Q: How does the starting nanobody sit on its target, a nitroreductase family deazaflavin-dependent oxidoreductase from Nocardia?

Target: MSGPGAKFLAPVVPFWVVLETTGRHSGQPRRKPLARGITEGTQMLLVSVHGRRADWVRNIEADPRVRLRTGLRWRSGIASVEPLTPQQLERFNDYVRSAASRFAMDGTEQVLVRIDTNSSAR

Starting nanobody: QVQLQESGGGLVQAGGSLRLSCAASGSIFRIFDMGWYRQAPGKQRELVAAILPGGILVYANSVKGRFTISRDNAANTVYLQMNSLKPEDTAVYYCNVEYVTASGDLQDYWGQGTQVTVSS

Here is the predicted structure of the unmutated complex.
Amino acid sequence: MSGPGAKFLAPVVPFWVVLETTGRHSGQPRRKPLARGITEGTQMLLVSVHGRRADWVRNIEADPRVRLRTGLRWRSGIASVEPLTPQQLERFNDYVRSAASRFAMDGTEQVLVRIDTNSSAR
Amino acid sequence: QVQLQESGGGLVQAGGSLRLSCAASGSIFRIFDMGWYRQAPGKQRELVAAILPGGILVYANSVKGRFTISRDNAANTVYLQMNSLKPEDTAVYYCNVEYVTASGDLQDYWGQGTQVTVSS
């Protein structure tokens, strides 16, 4: 559902985003609130501190077609999963860095999820 | 299971005011966002106002300055104060709540709707 008010958000960038993936077992949409990562042009970078154990990451690996909501606006995209490097992690906000550091102690290989949105228009 | 109870609609003269309420109850987890939408006959449902995480408020341009959304987190209730009502505001108003389930997914619920009629 699109609405005129959803196009104009306050200058403050929302901390949370919503990622919709296709459930790998159910085939149904699954919506997950995630801490906002880094926006680079048409890409959004997110961190999974639980790596490939997270359902949303496993869903992406089964079907990379996703939708991403910032504020109230949805955009379609294609997601890919990469190893998370310390250099990449340093670019994220304090919340993400702290969460990654806290869960690094369990030996889980954390991942970067790169979402390339379909909005290519200039 | 979440239940929504909307109230506060009715008939009012142009220039008047109404206050809508939407209380969420049941197996309530963390509320992610709450908002109001409206639908006039023959038109698409449109956003009126919403409260996003972090307390970010969003309003449709047609209602800015006249409508105020607020919430009482202790009561899991969202309000829509509607002032300076116009006949164009006539519609069924729906409450929408997104909440985080026990599994960490978002689910949304829609109220049954409450009629607001503004006579000239």

A: All structures and binding outcomes here are computed, with no experimental measurement behind them. The binder lies across target strands and nearby loops. Its F32 (CDR1) and L106 (CDR3) share a nonpolar patch formed by target W16, V18 and P33, while CDR2 and framework L47 meet the loops carrying target P14 and L72. Binder D33 and E98 pair with target R69, and binder D105 with target R30 and K32.

Q: What happens with L52F and I56M in CDR2?

A: L52 rests against target G71 and L72, and I56 against target P14. Predicted affinity decreases sharply, and the mutant has no reliable pose. A rigid ring at 52 may fit the loop poorly, but either replacement could be responsible.

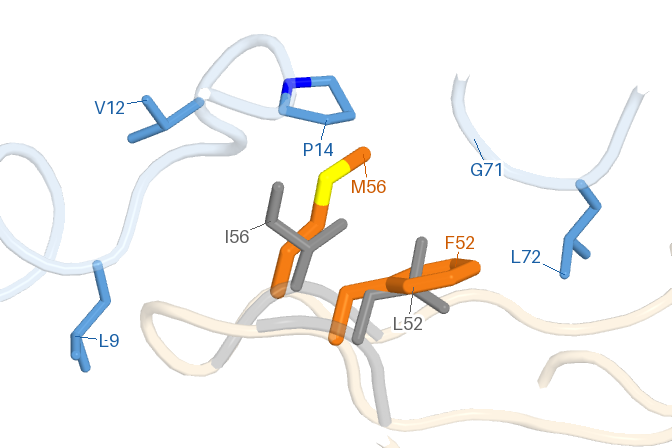
L52F and I56M near target P14, G71 and L72, with old side chains gray, new ones orange and target residues blue. Here and below, any dashes link polar atoms that lie close in one sampled model; only those that persist from model to model count as bonds in the text.

Q: What about F32L with L106K?

A: F32 covers target W16, V18 and P33. L106 contacts target V18, R31 and P33, and its backbone hydrogen-bonds to that of R31. This mutant is expected to be a much weaker binder and cannot be placed confidently. Losing a ring and adding a charge probably suits the nonpolar patch badly.

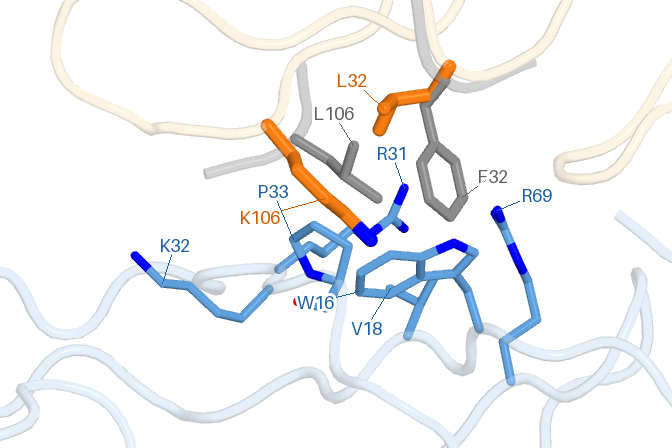
F32L and L106K overlaid on the earlier pose, near target W16, V18, R31 and P33.

Q: And S103G with D105G in CDR3?

A: S103 makes a backbone hydrogen bond to target K32, and D105 forms salt bridges with target R30 and K32. Predicted affinity falls steeply, leaving no dependable pose. The acid is gone, and the added glycines may also loosen the loop.

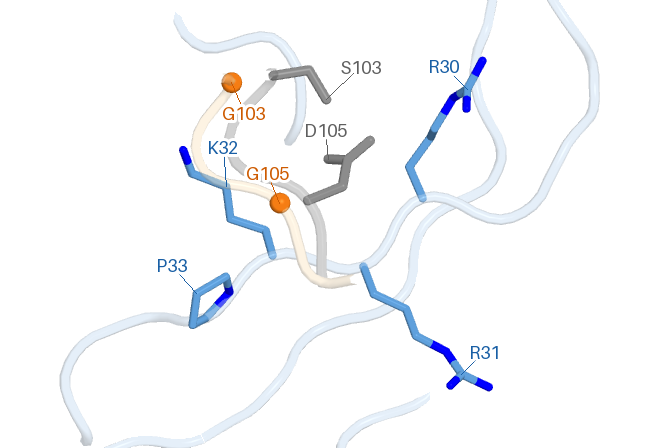
S103G and D105G beside target R30, R31, K32 and P33.

Q: How do I56L and G104V fare?

A: I56 lies on target P14, while G104 in CDR3 grazes target K32 and P33. A much weaker binder is expected, with its placement uncertain. Branched valine may strain a loop shape that glycine allows, though its effect is not isolated.

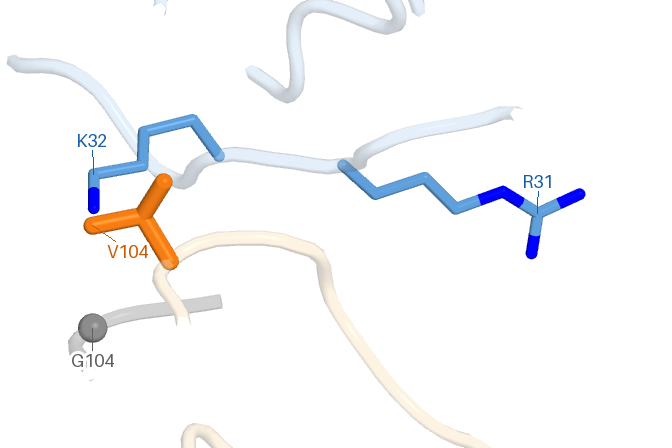
G104V overlaid on the earlier pose, beside target R31 and K32.

Q: What if F32L comes with V100Y?

A: F32 sits on target W16, V18 and P33, and V100 in CDR3 just reaches P33. Predicted affinity decreases greatly, without a trustworthy pose. Both mutants containing F32L fare badly, suggesting that the ring matters, although each carries another replacement.

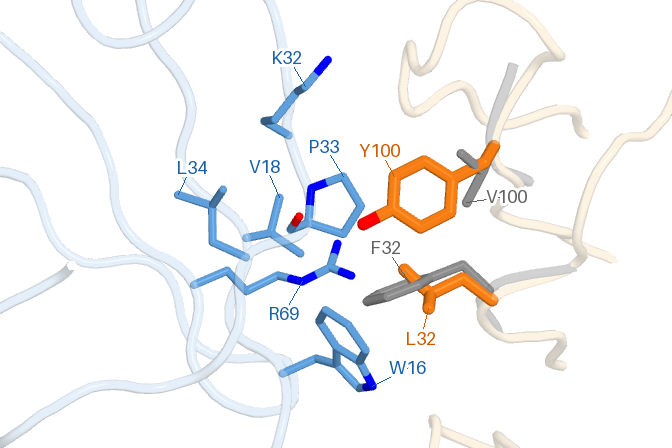
F32L and V100Y overlaid on the earlier pose, near target W16, V18 and P33.

Q: What do D33N and E98N do?

A: D33 in CDR1 and E98 in CDR3 both form salt bridges with target R69. The mutant is expected to bind far more weakly, and no clear pose emerges. Leaving that arginine without either acidic partner is a likely cause.

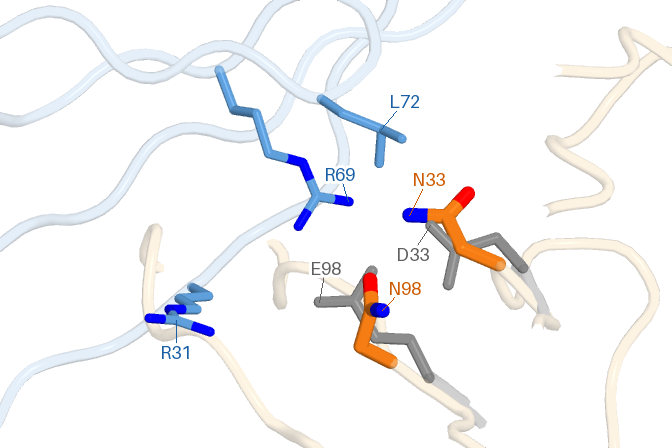
D33N and E98N overlaid on the earlier pose, near target R31, R69 and L72.

Q: And D33Q with L52I?

A: D33 pairs with target R69, and L52 contacts target G71 and L72. Predicted affinity increases, making this the best design so far. Q33 only brushes target R69, G71 and L72, while I52 rests on L72. The acid at 33 thus seems dispensable with E98 present, but the contacts do not explain the gain.

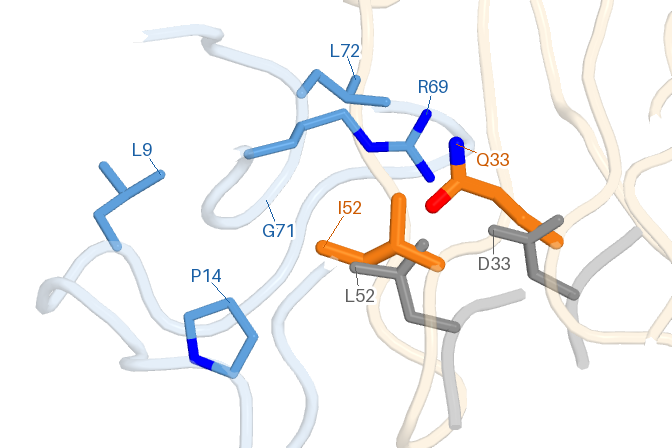
D33Q and L52I near target R69, G71 and L72.

Q: Building on that, what about F29S and D105E?

A: F29 in CDR1 has no consistent target contact, and D105 now pairs with target R30. This mutant is expected to be a stronger binder, and both replacements carry forward. E105 keeps the salt bridge and also lies against R30, perhaps thanks to its longer side chain. S29 makes no steady contact, though it could contribute indirectly.

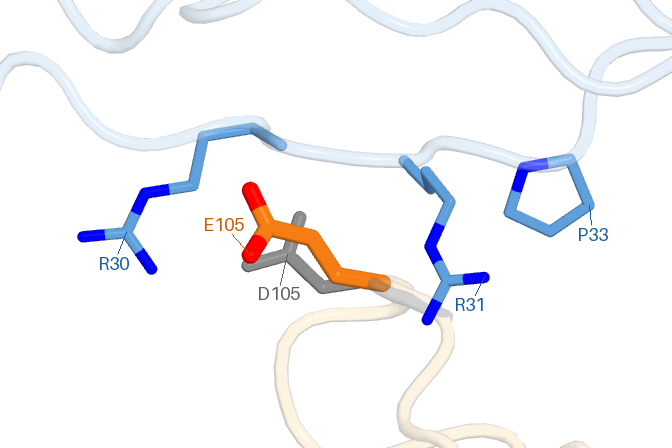
D105E beside target R30, R31 and P33.

Q: What follows from Q33I and E105D?

A: Q33 skims target R69, G71 and L72, and E105 holds target R30. Predicted affinity decreases, so neither is kept. The pose shifts: I33 makes only light contact, and D105 has no salt bridge. Binder S103 gains a backbone hydrogen bond to target K32, but binder A50 leaves target L72 and binder E98 loses a salt bridge to target R31. This fits a preference for glutamate's reach at 105, without clearing I33.

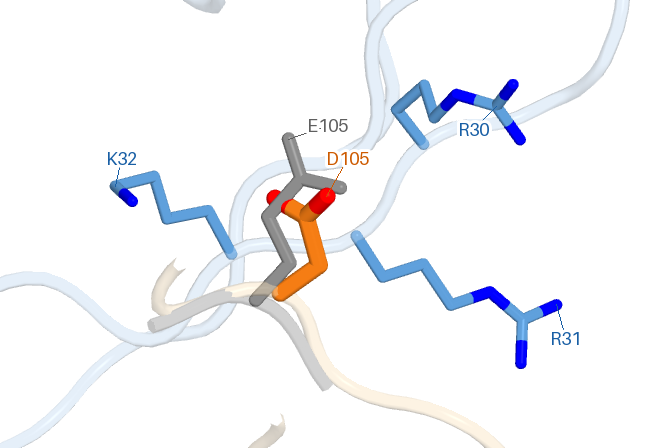
E105D near target R30, R31 and K32, with the old binder overlaid on the new pose.

Q: How about I52L and Q107K?

A: I52 leans on target L72, and Q107 in CDR3 grazes target R31. Predicted affinity is about unchanged, so the best design so far stands. L52 still meets target L72, although binder A50 loses it, and K107 has no steady partner. Either aliphatic side chain appears adequate at 52.

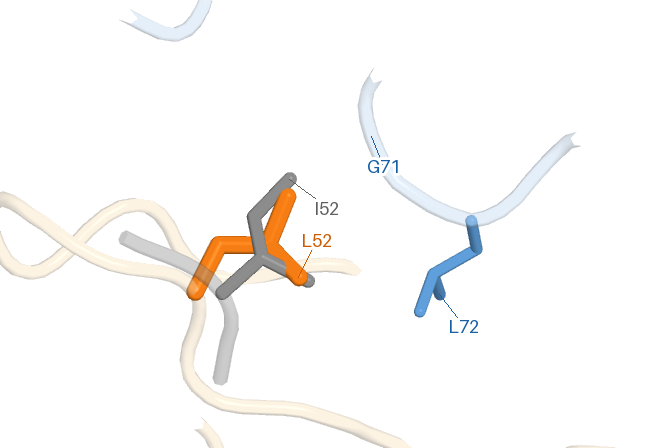
I52L beside target G71 and L72.

Q: And I56F with G104A?

A: In the best design so far, I56 contacts target V12, and G104 brushes target K32 and P33. Binding is expected to stay similar, and neither replacement is retained. F56 reaches target F8 as well as V12, and A104 makes a backbone hydrogen bond to target K32. Both seem to fit, but extra contacts need not improve a design.

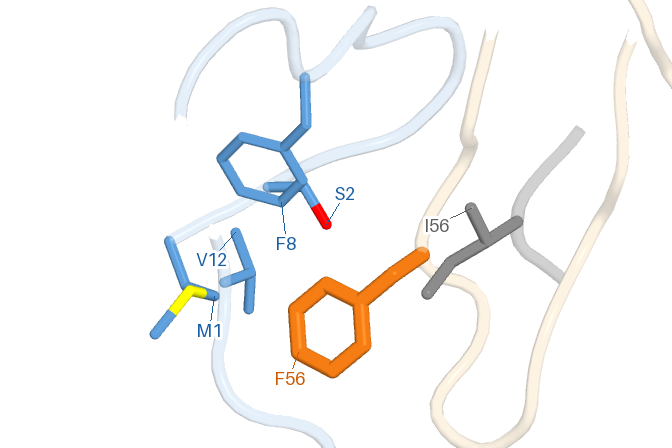
I56F near target F8 and V12.

Q: What do I52R and P53R do in CDR2?

A: I52 sits against target L72, and P53 lightly touches target W16. Predicted affinity holds roughly level, and the mutant is set aside. R52 hydrogen-bonds to the backbone of target G71 but approaches the like charge of target R69, while R53 lies on target W16. Binder G104 gains a backbone hydrogen bond to target K32, and binder A50 loses target L72. Gains and costs may cancel.

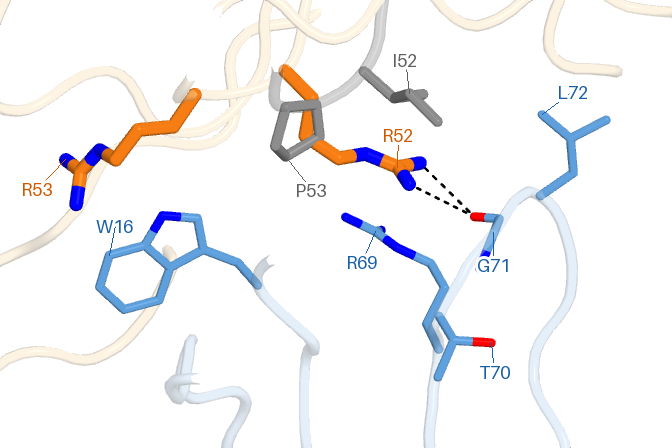
I52R and P53R near target W16, R69, G71 and L72.

Q: What about Q33T and D108E?

A: Q33 grazes target R69, G71 and L72, and D108 in CDR3 forms a salt bridge with target R31. Predicted affinity increases, and this becomes the best design so far. T33 only skims target R69 and L72, and E108 scarcely reaches R31. Binder E98 also loses its bridge to R31, and binder A50 its contact with L72. These contacts leave the improvement unexplained.

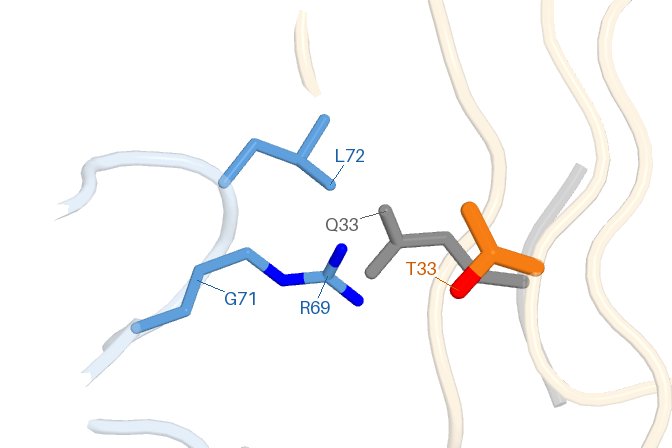
Q33T near target R69, G71 and L72.

Q: From there, how do G104D and L106Q fare?

A: G104 brushes target K32 and P33. L106 covers target V18 and P33 and shares a backbone hydrogen bond with target R31. A far weaker binder is expected, with no reliable pose. As with L106K, a polar side chain probably suits this patch poorly, though aspartate at 104 could also disturb the loop.

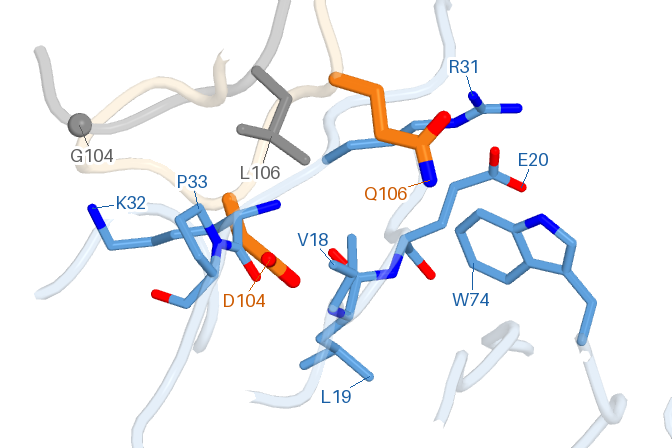
G104D and L106Q overlaid on the earlier pose, near target V18, R31, K32 and P33.

Q: And F32H with G104S?

A: F32 rests on target W16, V18 and P33, while G104 just meets target K32 and P33. Predicted affinity decreases, and neither is kept. S104 makes a backbone hydrogen bond to target K32, but H32 only grazes the patch and target R69. The smaller, more polar ring likely covers this surface less well.

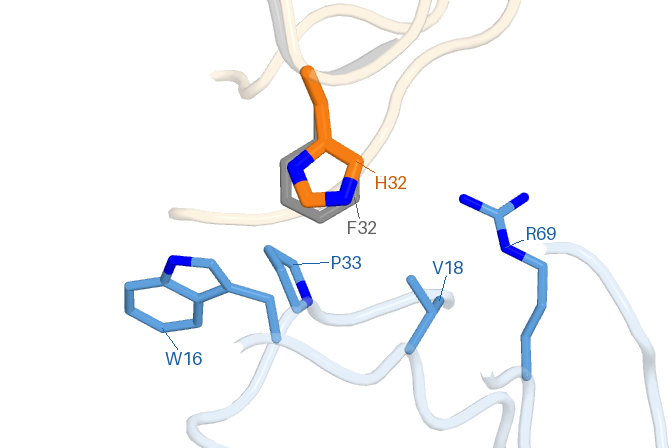
F32H near target W16, V18, P33 and R69.

Q: What happens with E98K and E108D?

A: E98 forms a salt bridge with target R69, and E108 lightly contacts target R31. There is a large decrease in predicted affinity, and the pose is unresolved. Since earlier designs accommodate D108, the likelier cause is lysine facing the positive R69.

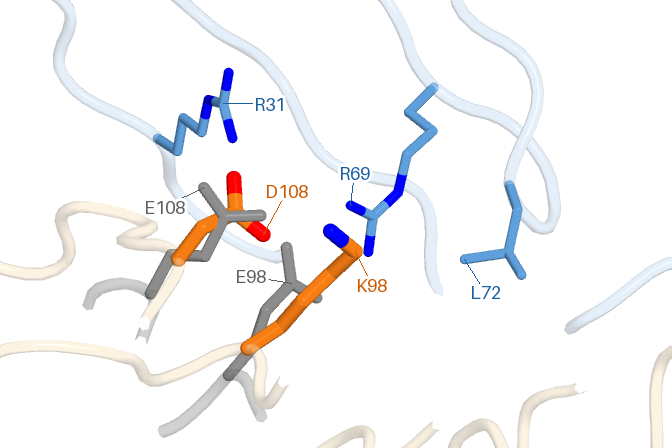
E98K and E108D overlaid on the earlier pose, near target R31, R69 and L72.

Q: Which design is best overall?

A: The one carrying F29S, D33T, L52I, D105E and D108E. It has a confidently modelled interface and is expected to be a much stronger binder than the start.

Its sequence: QVQLQESGGGLVQAGGSLRLSCAASGSISRIFTMGWYRQAPGKQRELVAAIIPGGILVYANSVKGRFTISRDNAANTVYLQMNSLKPEDTAVYYCNVEYVTASGELQEYWGQGTQVTVSS

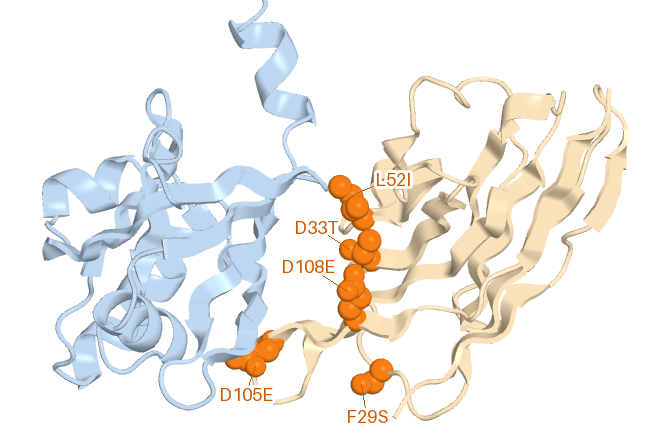
The whole final complex, with the target pale blue, the binder pale orange and side chains that differ from the start as orange spheres.

Q: What does this target want from a binder?

A: The predictions favor nonpolar cover for target W16, V18 and P33, supplied by phenylalanine at binder position 32 and leucine at 106, whose backbone also bonds to target R31. They favor acids alongside: E98 facing target R69, and glutamate at 105 reaching target R30. Binder L47, I52 and V58 cover target L72, I52 and I56 meet target P14, and P53 rests on target W16. Positions 52, 53 and 56 tolerate some variety, and a neutral polar residue serves at binder position 33.

The predictions argue against smaller or polar side chains at binder position 32, polar ones at 106, and removing or reversing the charge at 98 or 105. Position 104 looks safest as glycine or alanine. Because the replacements come in pairs, each of these single-position preferences remains an inference.